Researcher: A loop glutamate stands out in this site on human myosin phosphatase Rho-interacting protein (MPRIP).

The target is: KPIYGGWLLLAPDGTDFDNPVHRSRKWQRRFFILYEHGLLRYALDEMPTTLPQGTINMNQCTDVVDGEGRTGQKFSLCILTPEKEHFIRAETKEIVSGWLEMLMVYPR

The starting nanobody is: EVQLVESGGGLVQPGGSLRLSCAASGFIFSNYTMAWYRQAPGKGRELVARIYSGYSTYYADSVKGRFTISRDNAKNTLYLQMNSLRPEDTAVYYCAAKLWTGTIDWTEDAYDYWGQGTLVTVSS

A model of the two together, with the target as the first chain:
């Protein structure tokens, strides 16, 4: 059951923000849906039946932190999981704040 | 400032064709679900067609096979090609835009922005 959603920018997998070549990479526009059971999926459009480009299991998430220090971008978050870091960015403070409140219940 | 401006309406004989356009500005067009609605005299506004940002479409049963919704994300423009027009297609046609954000209910049909409408009259 979906509980939250919206468009966000997602950094390409494997982006190292200390590498200048990586910092020029284009962030990917994805539609994110958070499901009640902690699945965060993202896809190319807003239809819930669209095949997802990827997923993040928030139940395995260890932390959700402000991303600006790492990414150099305002309104960004870092979602930490044991397998990798995910970086997302919103267009406004209001949007990123809403996502942070929804996502920060998962780490522990 | 968001604007949705419809054009292309007019008087046409039964069996004829019209193409409606909706020029959009003031928002990120490619993120929005776009739709055409229509309202006949004395009736409520009804969905005609919907197109998602990824180009998937939905049509009301009354227009399937006759109408085609399309969008050009590079030009921020929504279209409705109307063929085989019938007198019951007479209505004011409205462009509408919806951004799916925050708490999501895909059954909700409330749209965020609406155009002023363009009149289509199908009459002998």
């Amino acid at each position: 059951k979906p509980i939250y959603g919206g468009w966000l920018l997602l950094a390409p997998d494997g982006t190292d923000f200390d590498n200048p070549v990586h910092r020029s990479r284009k962030w990917q526009r994805r539609f994110f849906i958070l499901y009640e059971h902690g699945l965060l999926r993202y896809a190319l459009d807003e239809m819930p039946t669209t095949l997802p480009q990827g997923t993040i299991n928030m139940n395995q998430c260890t932390d959700v932190v402000d991303g600006e220090g790492r990414t150099g971008q305002k309104f960004s978050l870092c979602i930490l999981t044991p397998e990798k870091e995910h970086f997302i960015r919103a267009e406004t403070k209001e949007i990123v704040s809403g996502w942070l409140e929804m996502l920060m219940v998962y780490p522990r | 400032e968001v604007q949705l401006v419809e054009s292309g309406g007019g008087l046409v004989q039964p069996g004829g064709s019209l193409r409606l356009s909706c020029a959009a500005s003031g928002f990120i067009f490619s993120n929005y679900t776009m739709a055409w609605y229509r309202q006949a005299p004395g009736k409520g506004r009804e969905l005609v067609a919907r197109i998602y940002s990824g180009y998937s479409t939905y049509y009301a049963d009354s227009v399937k096979g006759r109408f085609t919704i399309s969008r050009d994300n590079a030009k921020n423009t929504l279209y409705l090609q109307m063929n085989s027009l019938r007198p019951e297609d007479t209505a004011v046609y409205y462009c509408a835009a919806k951004l799916w954000t925050g708490t999501i209910d895909w059954t909700e049909d409330a749209y965020d922005y609406w155009g002023q409408g363009t009149l289509v009259t199908v009459s002998s």

How do they meet?

Modeller: These structures and binding effects, however believable, are computed rather than measured. Numbering runs sequentially along each chain, without an antibody scheme. That glutamate, target Glu46, hydrogen-bonds with binder Thr33 and Ser53 and lies against Tyr52 and Trp100. In CDR1, Asn31 meets target Trp7 and Arg29, while CDR3 covers strand residues including target Tyr4, Gly5 and Phe31.

Researcher: What does the mutation T103M do in CDR3?

Modeller: It is expected to make a stronger binder, and becomes the running best. Threonine only grazes target Ile3 and Tyr4, whereas methionine settles against Tyr4 and the target's helical Met102. Its longer, nonpolar reach probably outweighs binder Ile104 losing contact with Tyr4.

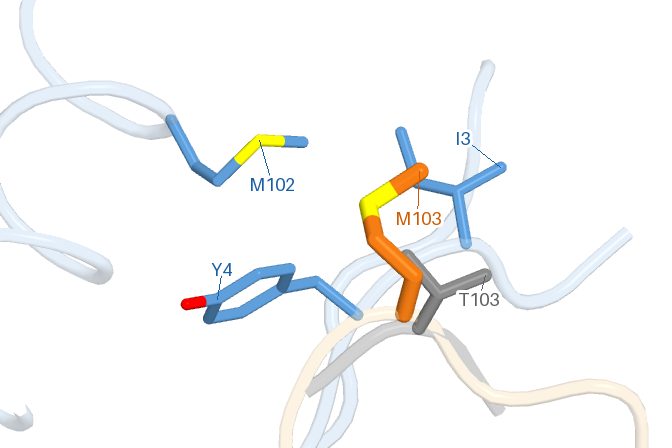
T103M with target Ile3, Tyr4 and Met102, showing the old side chain in gray, the new in orange and target residues in blue. Each close-up shows one of several predicted models, with close polar atoms joined by dashes; the description keeps to bonds found in a majority of the models.

Researcher: And G54N+W106E?

Modeller: A much weaker binder is expected. Gly54 in CDR2 skims target Asp45 and Glu46, and Trp106 in CDR3 rests on target Pro2, Phe31, Ile33 and Pro48. The variant has no reliable placement. A carboxylate seems ill suited to that hydrophobic patch, though either mutation could be responsible.

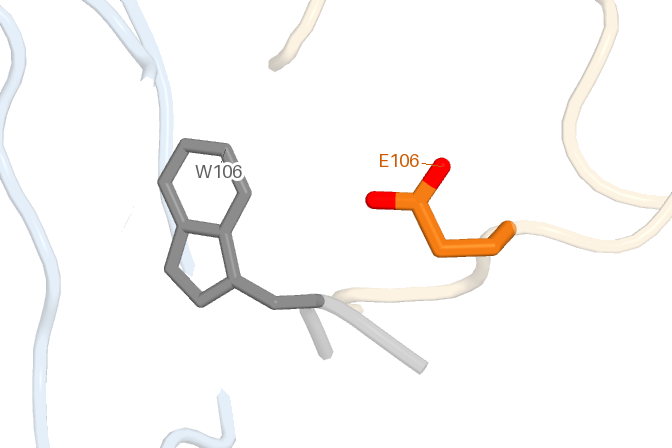
W106E, with the old binder overlaid on the new pose and no target residue near enough to draw.

Researcher: What about N31D+W106Y?

Modeller: This is expected to be a stronger binder, and both mutations carry forward. Asp31 keeps the backbone hydrogen bond and packing with target Trp7, while the hydrogen bond to Arg29 becomes a salt bridge. Tyr106 gives up target Phe31, retains Pro2, Ile33 and Pro48, and hydrogen-bonds to the Glu46 backbone. Binder Ile104 also regains target Tyr4. Both the charge pairing and the hydroxyl may help, but this step cannot separate them.

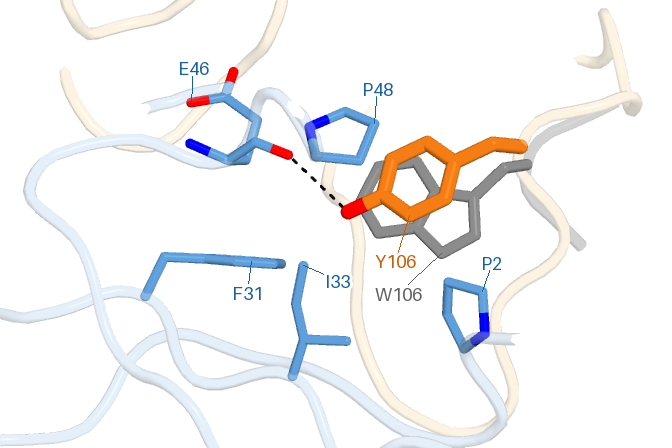
W106Y with target Pro2, Phe31, Ile33, Glu46 and Pro48.

Researcher: How does D31F+W100H fare?

Modeller: The pair is expected to give a far weaker binder, with no dependable pose. Phenylalanine cannot replace Asp31's salt bridge to target Arg29, and histidine offers a smaller, more polar ring where CDR3's Trp100 meets target Phe31 and Glu46. Either loss could matter.

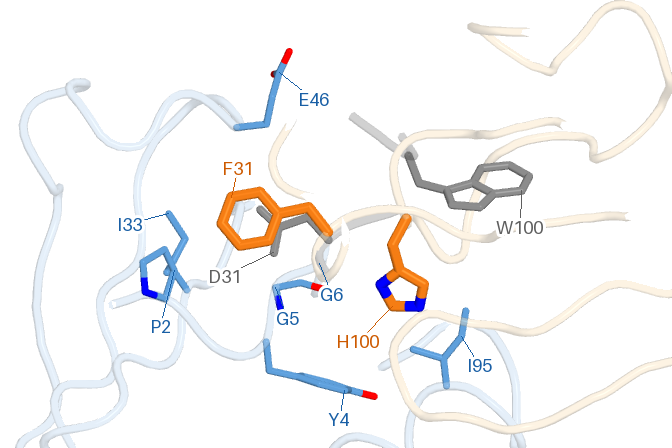
D31F+W100H, with the old binder overlaid on the new pose, near target residues including Tyr4, Ile33 and Glu46.

Researcher: And Y32R+T33R in CDR1?

Modeller: That variant is expected to be a much weaker binder. Tyr32 only brushes target Glu46, but Thr33 hydrogen-bonds to it through both backbone and side chain. Arginines might seem natural partners for glutamate, yet no convincing complex emerges. Perhaps they are too long for this spot.

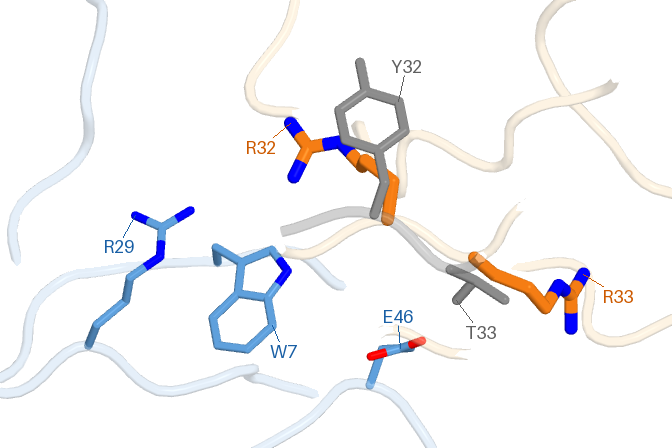
Y32R+T33R with target Trp7, Arg29 and Glu46.

Researcher: What comes of D31N+I104M?

Modeller: A far weaker binder is predicted, and its position is uncertain. The salt bridge to target Arg29 is forfeited, and a flexible chain replaces branched Ile104 against target Pro2, Tyr4 and Gly5. Earlier designs accommodate Asn31, which casts suspicion on methionine without isolating it.

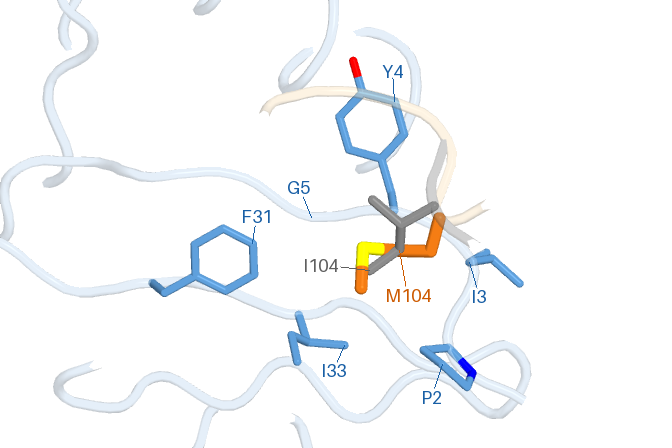
I104M with target Pro2, Ile3, Tyr4, Gly5, Phe31 and Ile33.

Researcher: And D31N+G54A?

Modeller: This too is expected to be a much weaker binder, lacking a trustworthy pose. In the running best, Gly54's backbone hydrogen-bonds to target Asp45. A methyl group might crowd or reshape that loop, although the charge facing target Arg29 disappears in the same step.

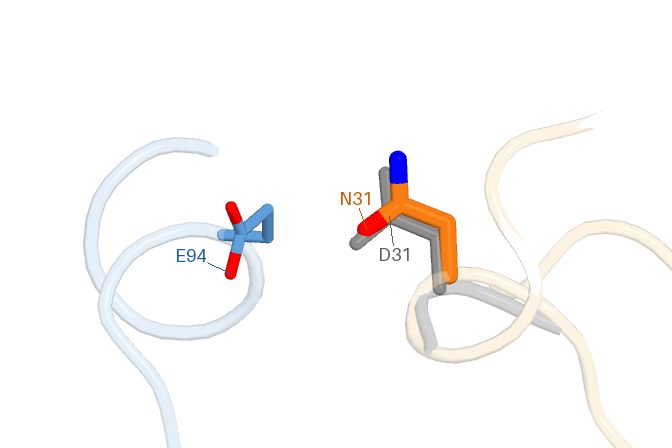
D31N near target Glu94, with the old binder overlaid on the new pose.

Researcher: What does W100F+T101N do in CDR3?

Modeller: The expectation is a far weaker binder. Trp100 lies against target Phe31 and Glu46, while Thr101 hardly reaches target Gly5 and Gly6. The variant cannot be placed with confidence, and the old contacts do not explain so large a drop.

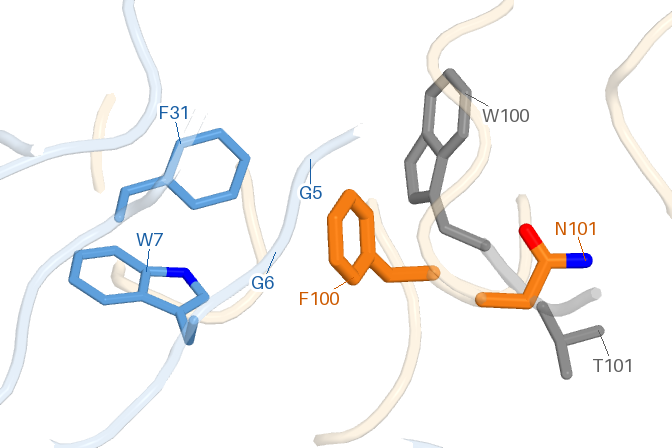
W100F+T101N with target Gly5, Gly6, Trp7 and Phe31, the old binder overlaid on the new pose.

Researcher: How about I28R+W100Y?

Modeller: Together they are expected to make a stronger binder, which becomes the running best. Ile28 in CDR1 has no consistent partner. Arg28 forms a salt bridge with target Glu91 and leans on Arg29, despite their like charges. Tyr100 preserves tryptophan's contacts with target Phe31 and Glu46. The new salt bridge is a plausible contributor, but neither mutation appears alone.

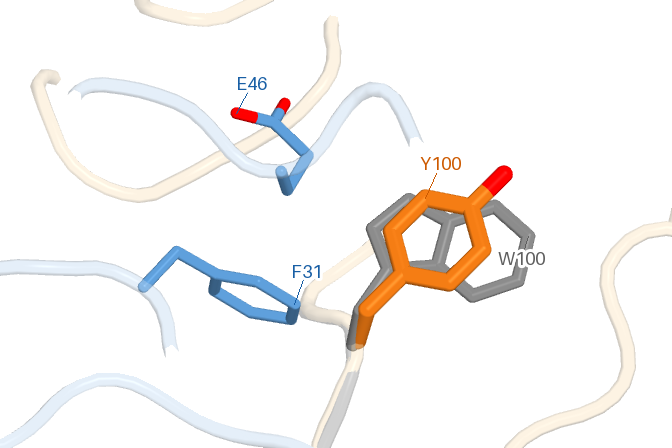
W100Y with target Phe31 and Glu46.

Researcher: And S53N+I104Y?

Modeller: It is expected to be a much weaker binder. Ser53's hydrogen bonds to target Glu46 give way to Asn53's glancing contact with Trp7 and Glu46. Tyr104 leaves target Gly5, adds packing against Ile3, Phe31 and Ile33, and hydrogen-bonds to the Ile3 and Glu46 backbones. The nanobody shifts: its Gly54 bonds to target Glu46 and its Ser56 to Asp45, but Arg28 loses target Arg29 and Glu91. The new contacts apparently cannot repay those lost.

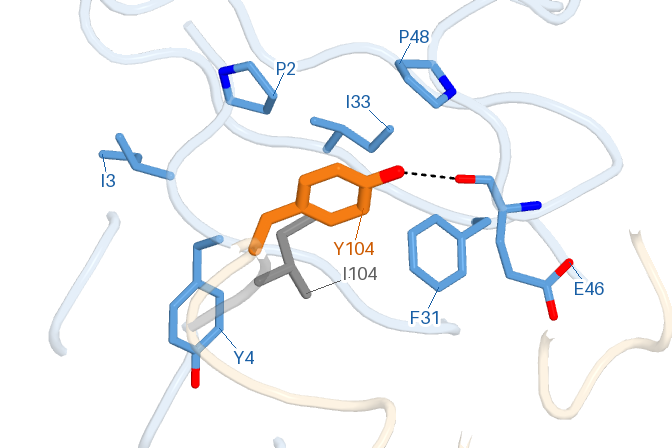
I104Y with target Pro2, Ile3, Tyr4, Phe31, Ile33, Glu46 and Pro48.

Researcher: What happens with G102L in CDR3?

Modeller: Leucine is expected to yield a far weaker binder, with no settled pose. Gly102 pairs backbone to backbone with target Gly5, a close approach that a bulky side chain probably obstructs.

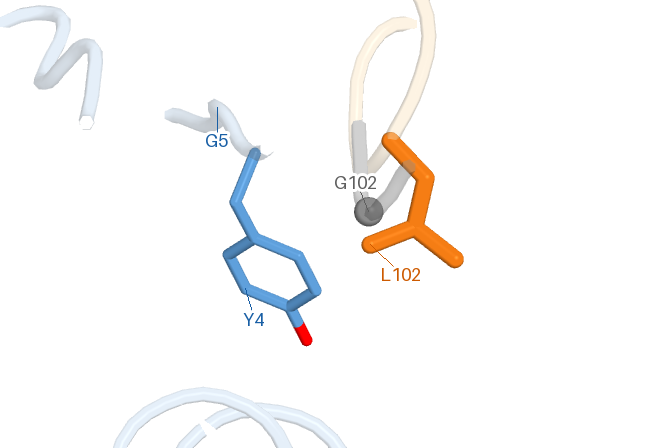
G102L with target Tyr4 and Gly5.

Researcher: And Y52W in CDR2?

Modeller: The prediction is a much weaker binder. Tyr52 sits against target Glu46 and Met47, whereas the tryptophan variant finds no clear placement. Its broader ring may not fit beside that loop.

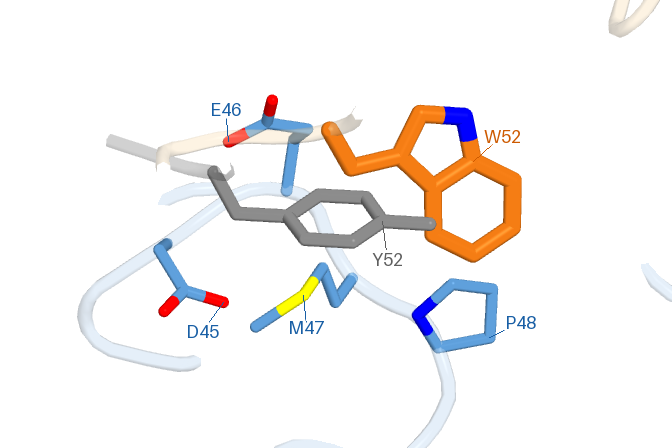
Y52W with target Asp45, Glu46, Met47 and Pro48.

Researcher: What about S56A, also in CDR2?

Modeller: A far weaker binder is expected, with no reliable pose. Ser56 scarcely meets target Met47, so its contacts leave this result unexplained.

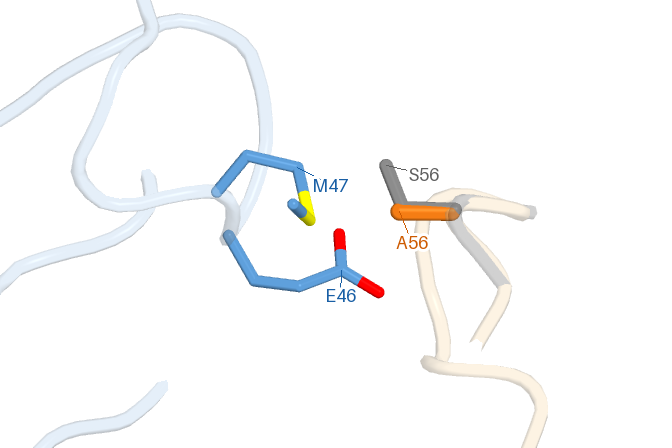
S56A with target Glu46 and Met47, the old binder overlaid on the new pose.

Researcher: And T33N in CDR1?

Modeller: This mutation is expected to produce a much weaker binder. Thr33 hydrogen-bonds to target Glu46. Asparagine can also donate hydrogen bonds, but no credible complex forms, suggesting that threonine's shape and hydroxyl position matter.

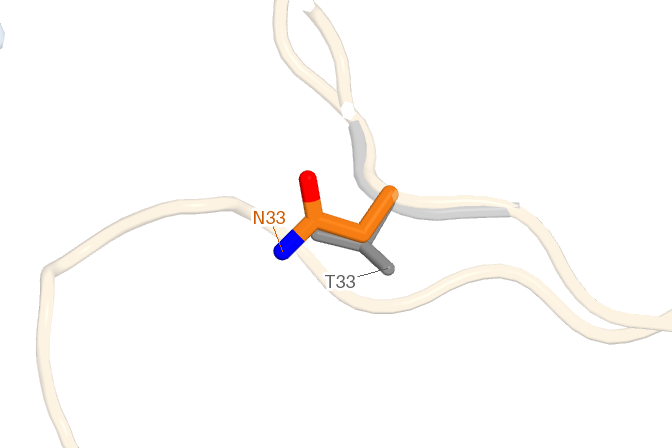
T33N, with the old binder overlaid on the new pose and no target residue near enough to draw.

Researcher: Which design is best overall?

Modeller: The one carrying I28R+N31D+W100Y+T103M+W106Y. It is expected to be a far stronger binder than the start, and its interface is confidently predicted.

Its sequence is: EVQLVESGGGLVQPGGSLRLSCAASGFRFSDYTMAWYRQAPGKGRELVARIYSGYSTYYADSVKGRFTISRDNAKNTLYLQMNSLRPEDTAVYYCAAKLYTGMIDYTEDAYDYWGQGTLVTVSS

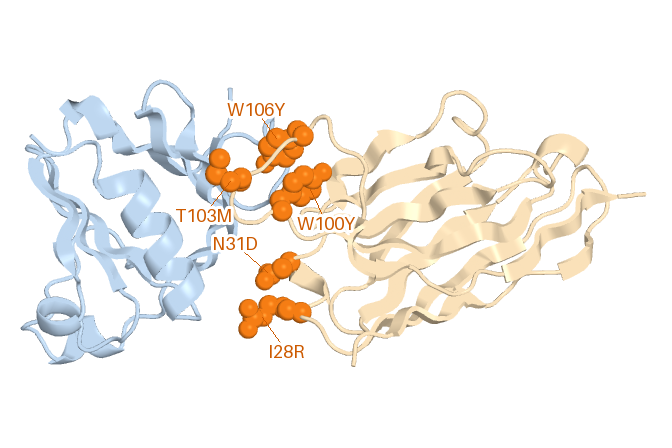
The whole final complex, with the target pale blue, the binder pale orange and side chains that differ from the start as orange spheres.

Researcher: So what does this target want from a binder?

Modeller: The predictions favor small hydroxyl side chains at binder positions 33 and 53 to hold target Glu46, flanked by Tyr52 and Tyr100. They favor glycine at 102, and possibly 54, where the binder backbone bonds to the target. Nonpolar Met103 and Ile104 suit the surface around target Tyr4, and Tyr106 suits the patch formed by target Pro2, Ile33 and Pro48. In CDR1, the preferred design sets Asp31 against target Arg29 and Arg28 against target Glu91.

They disfavor extra bulk at binder positions 52 and 102, asparagine at 33 and alanine at 56. Less certainly, because these come only in paired mutations, they argue against charge at 106 and against replacing Ser53 or Ile104.